Minibinder variants against a DUF4326 protein

The target is a DUF4326 domain-containing protein from Streptomycetaceae.

Target sequence: MPVRLRGSRLTAETLSKGCVYVGQGSPYANPFRPGTPSASFPGTSMTAEEAVDLFAATLRGPVGRRYAERFATRLRGLDLVCTCPLDVPCHAGVLLRLANESPLGRPETPGSTHYLEGTTR

Starting binder sequence: SRRRLRRKVRRKYRRALKTGSAYAFADDVADIFSEAMDEGPEEKEIAARVFSILMIYAARRSMSLEELFNEIMRQI

All structures and binding outcomes here are predicted by a computer model, not measured.

With the starting binder as the working design, what does Phe51Trp in helix 3 do?

Prediction: A loss in binding. The binder's Phe51 rests against a hydrophobic patch formed by target Phe55, Leu59, Tyr67 and Phe71. Tryptophan keeps those neighbours and adds a hydrogen bond to the backbone of target Ala29, while binder Ala58 reaches target Val63. The added contacts do not explain the loss, though the larger ring may fit less comfortably. Phe51 stays.

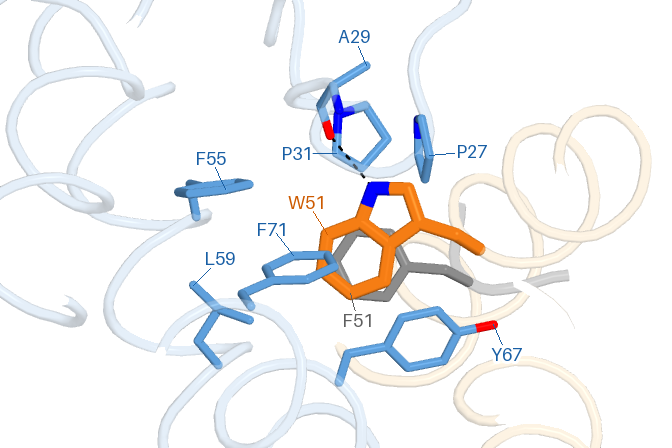
Phe51Trp, with the old side chain gray, the new one orange and target residues, including Ala29, Phe55, Leu59, Tyr67 and Phe71, blue. Dashes in these pictures mark polar contacts in a single prediction; the text counts only contacts that most of the models share.

How does Phe51Met fare at the same binder position?

Prediction: This mutant also loses ground. Methionine still touches target Tyr67 and Phe71 but no longer reaches Phe55 or Leu59. Binder Met55 picks up target Phe55, and binder Ser34 parts from target Tyr67. A slim, flexible chain seems to cover the patch less well than a phenyl ring.

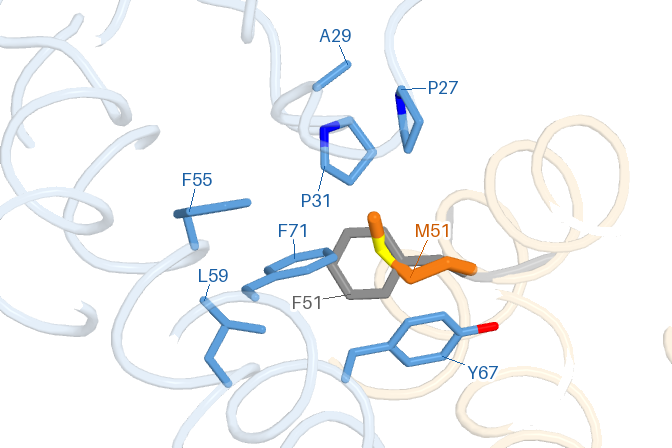
Phe51Met beside target Phe55, Leu59, Tyr67 and Phe71.

What follows from Ala26Tyr in the binder's helix 2?

Prediction: A large loss. Ala26 only grazes target Val63, and the mutant cannot be placed on the target with confidence, so its contacts are unknown. One plausible reading is that the helix passes too close to the target here to admit a bulky ring.

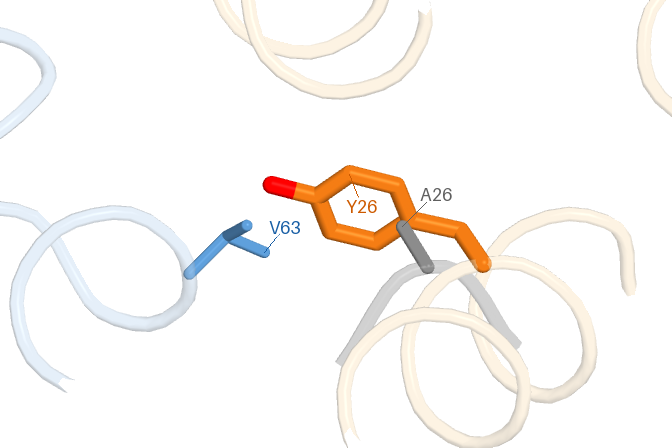
Ala26Tyr near target Val63.

What happens with Phe51Ile + Ser52Thr, neighbours in helix 3?

Prediction: Binding falls steeply. In the working design, Phe51 spans the hydrophobic patch and Ser52 just brushes target Pro31; the mutant yields no reliable bound structure. Both new side chains branch close to the backbone, which helices tend to disfavor, and the aromatic ring is gone. Neither edit can be blamed alone.

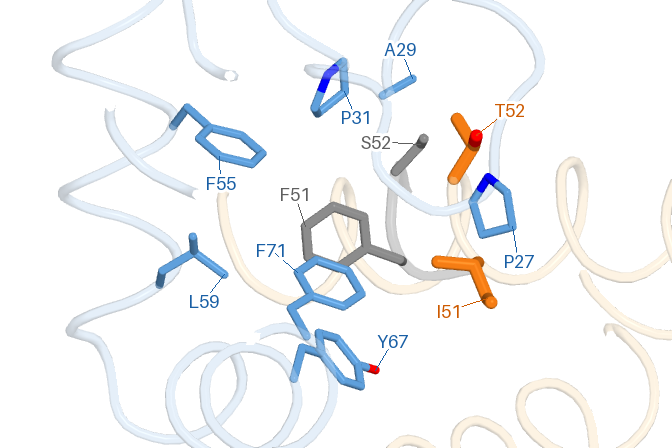
Phe51Ile + Ser52Thr with target Pro31, Phe55, Leu59, Tyr67 and Phe71.

How does Tyr23Phe in helix 2 compare with the working design?

Prediction: Essentially no change. Binder Tyr23 leans on target Val63, and phenylalanine keeps that contact while also meeting target Pro62. The edit removes only a hydroxyl group, which appears to contribute little beside these nonpolar residues. It is not carried forward.

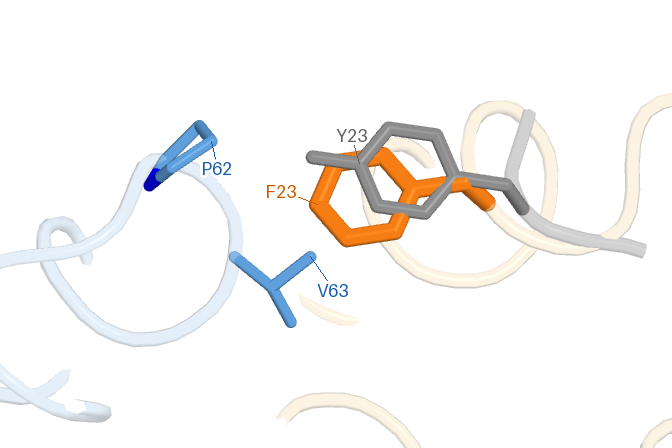
Tyr23Phe next to target Pro62 and Val63.

What is the effect of Ser52Arg in helix 3?

Prediction: A gain, and Arg52 enters the working design. Where serine hardly reaches target Pro31, arginine lies against it, although binder Met37 loses touch with target Phe71. No salt bridge appears, so the benefit probably comes from a longer side chain covering the proline ring.

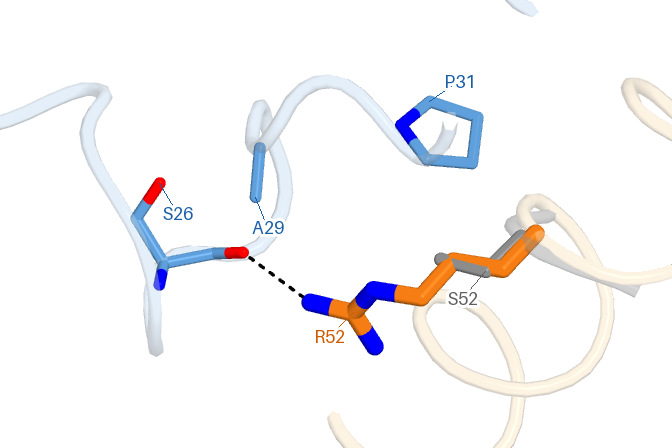
Ser52Arg with target Ser26, Ala29 and Pro31.

What comes of Asp38Lys + Ile56Glu, in helices 2 and 3 respectively?

Prediction: The pair brings a loss. Binder Asp38 forms salt bridges with target Arg70 and Arg74; lysine gives them up and merely rests against Arg70, a like charge. Binder position 56 trades target Pro31 for Phe32. Elsewhere, binder Ala59 gains target Leu54, while binder Ala26 and Lys44 leave target Val63 and Pro27 respectively. The broken salt bridges are a likely cause, but a carboxylate on a nonpolar surface may also cost something.

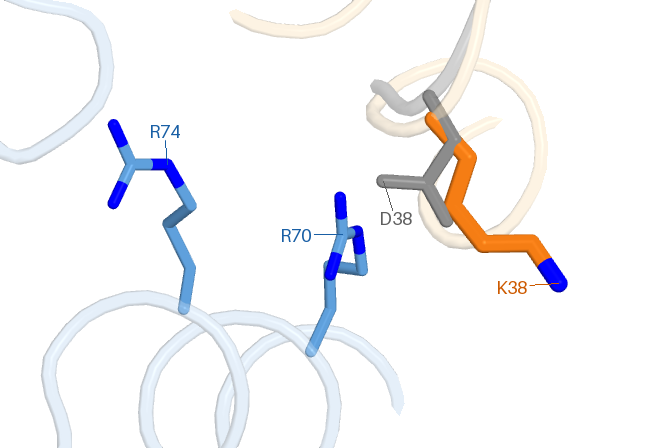
Asp38Lys facing target Arg70 and Arg74.

What does Phe33Trp in helix 2 do?

Prediction: Binding holds about level. Either ring makes only glancing contact with target Tyr67. Binder Met37 regains target Phe71 while binder Ala26 slips off target Val63, changes that may offset each other. The working design keeps Phe33.

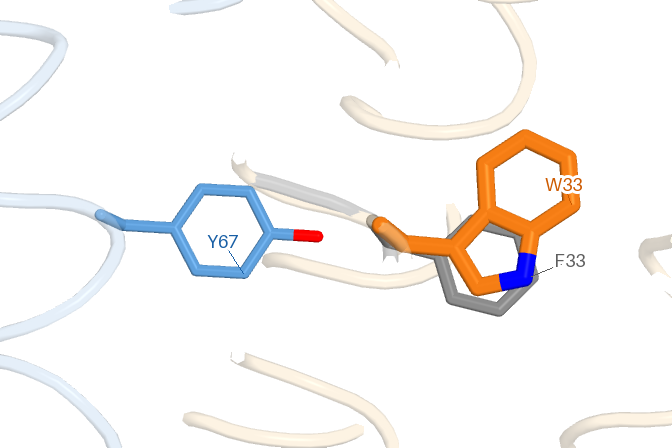
Phe33Trp near target Tyr67.

How does the binder respond to Tyr23Leu + Lys44Glu, in helices 2 and 3?

Prediction: With a gain, and both edits are carried forward. Binder Lys44 holds a positive charge close to target Arg74. Glutamate turns that pairing into a salt bridge and preserves the contact with target Pro27. Binder Leu23 only skims target Val63, whereas tyrosine in the working design meets both Pro62 and Val63. Binder Met37 also settles against target Arg70, Phe71 and Arg74. The charge reversal is the more obvious explanation, but no mutant isolates it.

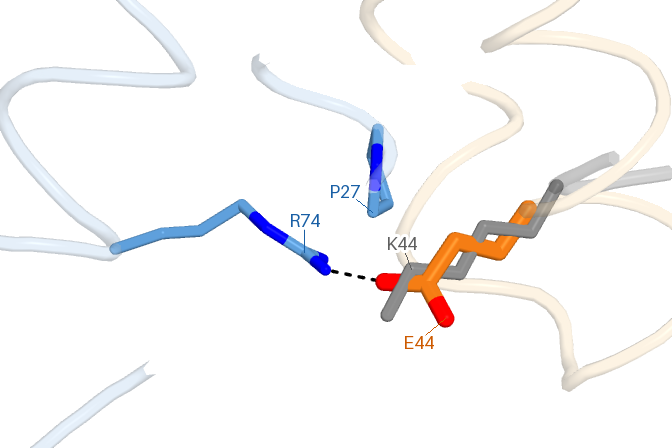
Lys44Glu beside target Pro27 and Arg74.

What does Phe51Trp do in this updated working design?

Prediction: Here the loss is large. Tryptophan still contacts target Phe55, Leu59, Tyr67 and Phe71, but the backbone hydrogen bond linking binder position 51 to target Tyr67 disappears. The bigger ring may disturb how the helix sits, which suggests that touching the same residues is not the same as fitting them.

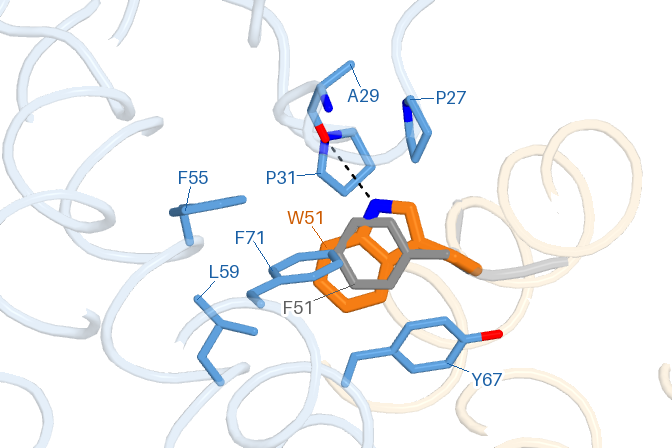
Phe51Trp among target Phe55, Leu59, Tyr67 and Phe71.

What is the result of Ala48Met in helix 3?

Prediction: The mutant suffers a heavy loss. Binder Ala48 sits against target Pro27, and methionine extends from there to target Phe71. However, binder Phe51 loses target Phe55, and binder Ala26 loses target Val63. The longer chain may act as a wedge, making its own contact at the expense of others.

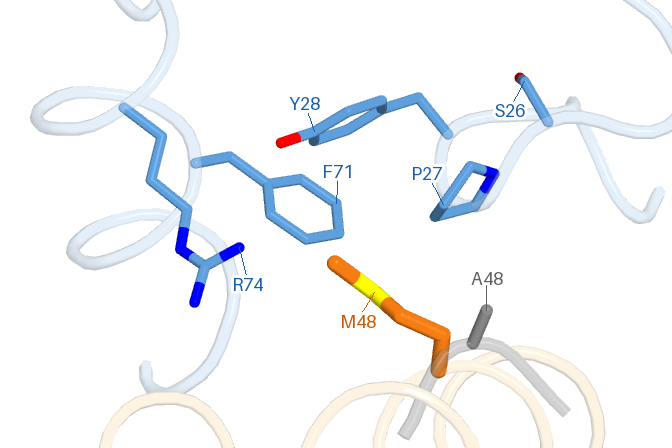
Ala48Met with target Ser26, Pro27, Tyr28, Phe71 and Arg74.

How does Ala26Glu in helix 2 fare?

Prediction: A large loss results. Glutamate touches target Val63 as alanine does, but binder Ala30 and Ser34 come away from target Tyr67, and binder Glu44 shifts its packing from target Pro27 to Arg74. New hydrogen bonds from binder Arg52 and Arg60 to the target backbone, at Ser26 and Pro37, do not compensate. As with tyrosine, the likely problem is a larger, more polar group in a tight nonpolar spot.

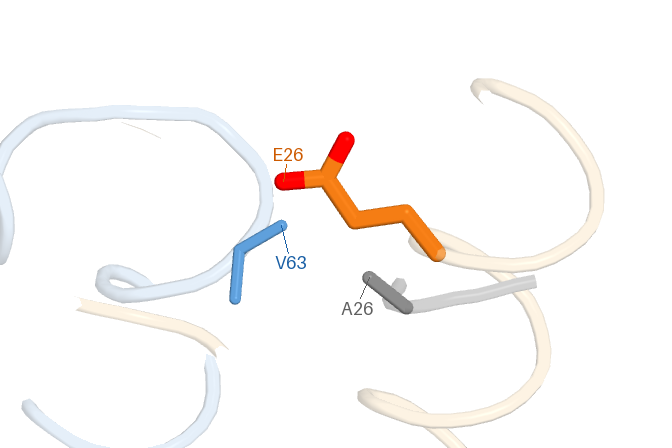
Ala26Glu against target Val63.

What happens with Asp38Glu + Arg52Met, in helices 2 and 3?

Prediction: Neither gain nor loss, so the working design stands. Binder Glu38 retains the salt bridge to target Arg74 but now simply lies against Arg70. Binder Met52 covers target Pro31 as arginine does. Unless the edits cancel each other, this suggests that either acid serves at position 38 and that reach matters more than charge at 52.

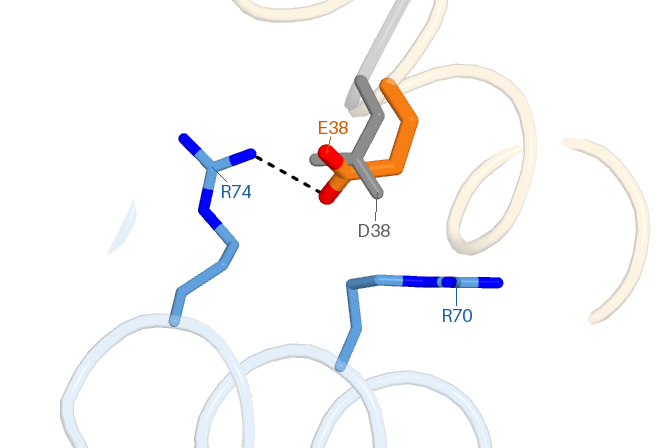
Asp38Glu with target Arg70 and Arg74.

What does Phe33Trp do with Leu23 and Glu44 present in the binder?

Prediction: This time it brings a gain, and Trp33 joins the working design. The ring itself still only brushes target Tyr67. Binder Met37 exchanges target Arg70 for Pro27, and the backbone hydrogen bond between binder Phe51 and target Tyr67 is lost. These contacts do not clearly explain the gain. The effect may be indirect, and it appears to depend on the surrounding sequence.

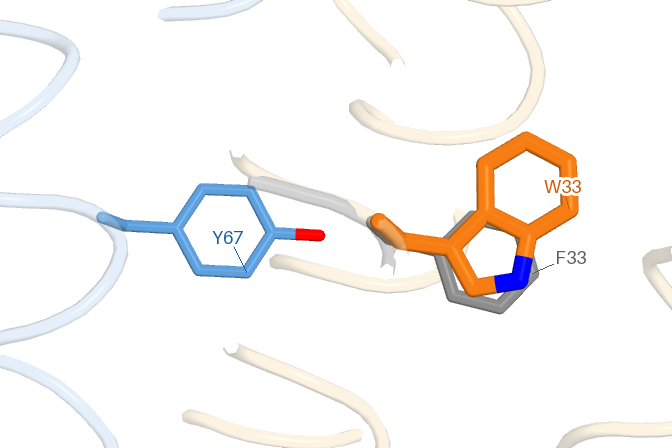
Phe33Trp alongside target Tyr67.

What follows from Ile56Met in helix 3?

Prediction: No appreciable change. Binder Ile56 lies at the fringe of target Pro31 and Phe32. Methionine makes fuller contact with Phe32, while binder Met37 loses target Pro27. The exchange may be an even one, and the edit is not kept.

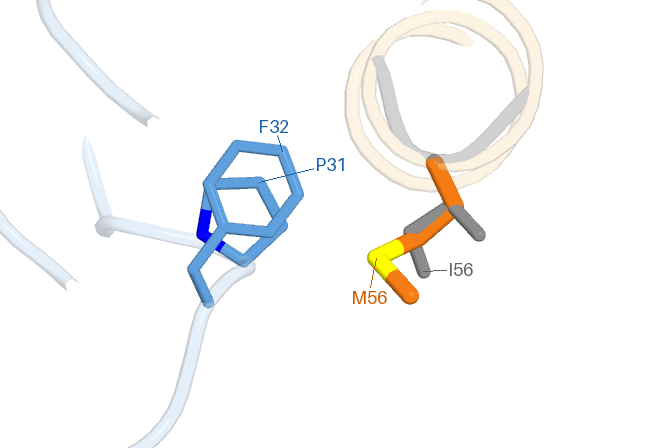
Ile56Met near target Pro31 and Phe32.

How does Arg52His + Arg60Lys, both in helix 3, compare?

Prediction: The mutant is about level with the working design and is set aside. Binder His52 maintains the contact with target Pro31, again suggesting that several side chains larger than serine will do. Binder Arg60 scarcely reaches target Pro37 and Ala39, and lysine finds no lasting partner, so there seems little to lose there. Binder Met37 again leaves target Pro27.

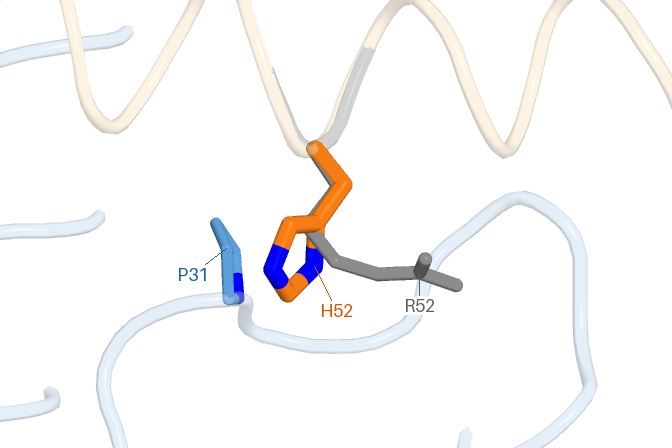
Arg52His against target Pro31.

What is the effect of Ala26Glu + Phe51Leu, in helices 2 and 3?

Prediction: Together they cause a loss. Binder Leu51 holds target Tyr67 and Phe71 but, like methionine, misses Phe55 and Leu59. Binder Glu26 stays on target Val63, while binder Ala30 separates from target Arg66 and Tyr67. Binder Met37 leaves target Pro27, and new backbone hydrogen bonds involving binder Met37, Arg52 and Arg60 do not restore the balance. Either edit could contribute. The contacts do not explain why the loss is milder than for Ala26Glu alone in the earlier working design.

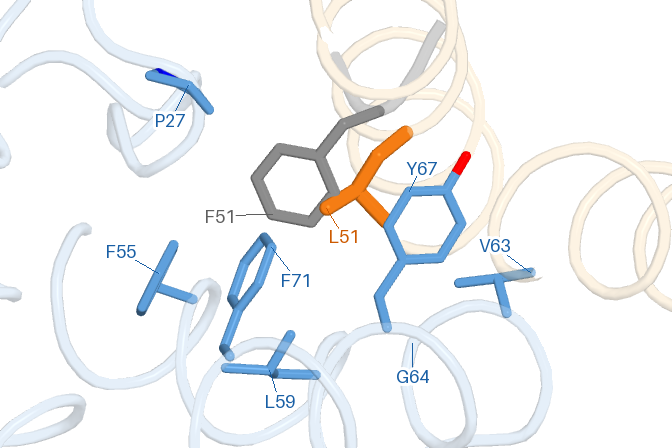
Phe51Leu with target Phe55, Leu59, Tyr67 and Phe71.

What comes of Asp38Asn + Val50Met, in helices 2 and 3?

Prediction: Binding drops sharply. Neutral Asn38 on the binder replaces the salt bridges to target Arg70 and Arg74 with a hydrogen bond to Arg74. Binder Val50 lightly touches target Tyr67, whereas methionine has no consistent contact. The whole binder shifts: its Ala26 and Ala30 leave target Val63, and Ala30 also leaves target Arg66. Binder Asp31 now pairs with target Arg70, and binder Trp33 meets target Tyr67 and Arg70. Losing the charge may release an anchor, though Met50 could share responsibility.

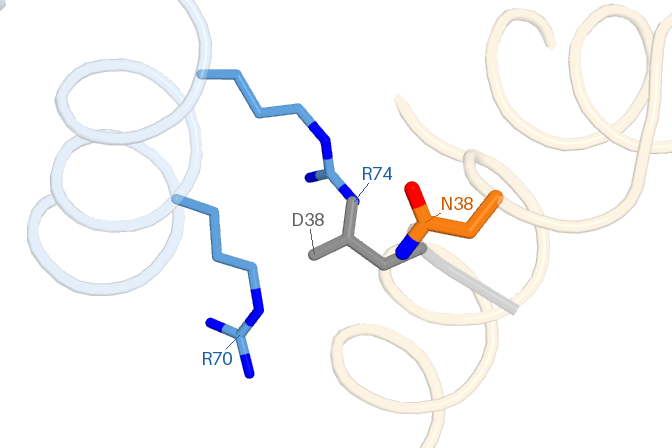
Asp38Asn facing target Arg70 and Arg74.

The best design overall carries Tyr23Leu + Phe33Trp + Lys44Glu + Ser52Arg. It shows a large predicted gain over the start, and its interface is modelled with confidence.

Final sequence: SRRRLRRKVRRKYRRALKTGSALAFADDVADIWSEAMDEGPEEEEIAARVFRILMIYAARRSMSLEELFNEIMRQI

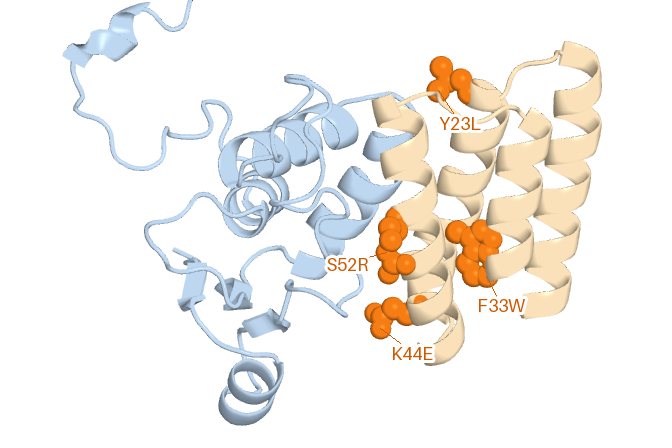
The whole final complex, with the target pale blue, the binder pale orange and side chains that differ from the start as orange spheres.

The predictions favor a binder with phenylalanine at position 51, spanning target Phe55, Leu59, Tyr67 and Phe71. Binder Met37 and Met55 extend this nonpolar surface, though neither is varied. Alanine is preferred at binder positions 26 and 48, close against target Val63 and Pro27. Position 52 appears to need enough reach to cover target Pro31, and tryptophan at 33 helps in the design that carries Leu23 and Glu44.

Around this core, the predictions favor acids facing the target's arginines: binder Asp27 and Asp31 at Arg66, Asp38 at Arg70 and Arg74, and Glu44 at Arg74. That preference rests on modelled contacts and paired edits. Binder positions 23, 56 and 60 seem tolerant of conservative changes. The changes to avoid, given their predicted losses, are replacing Phe51, enlarging Ala26 or Ala48 and, probably, removing the negative charge at position 38.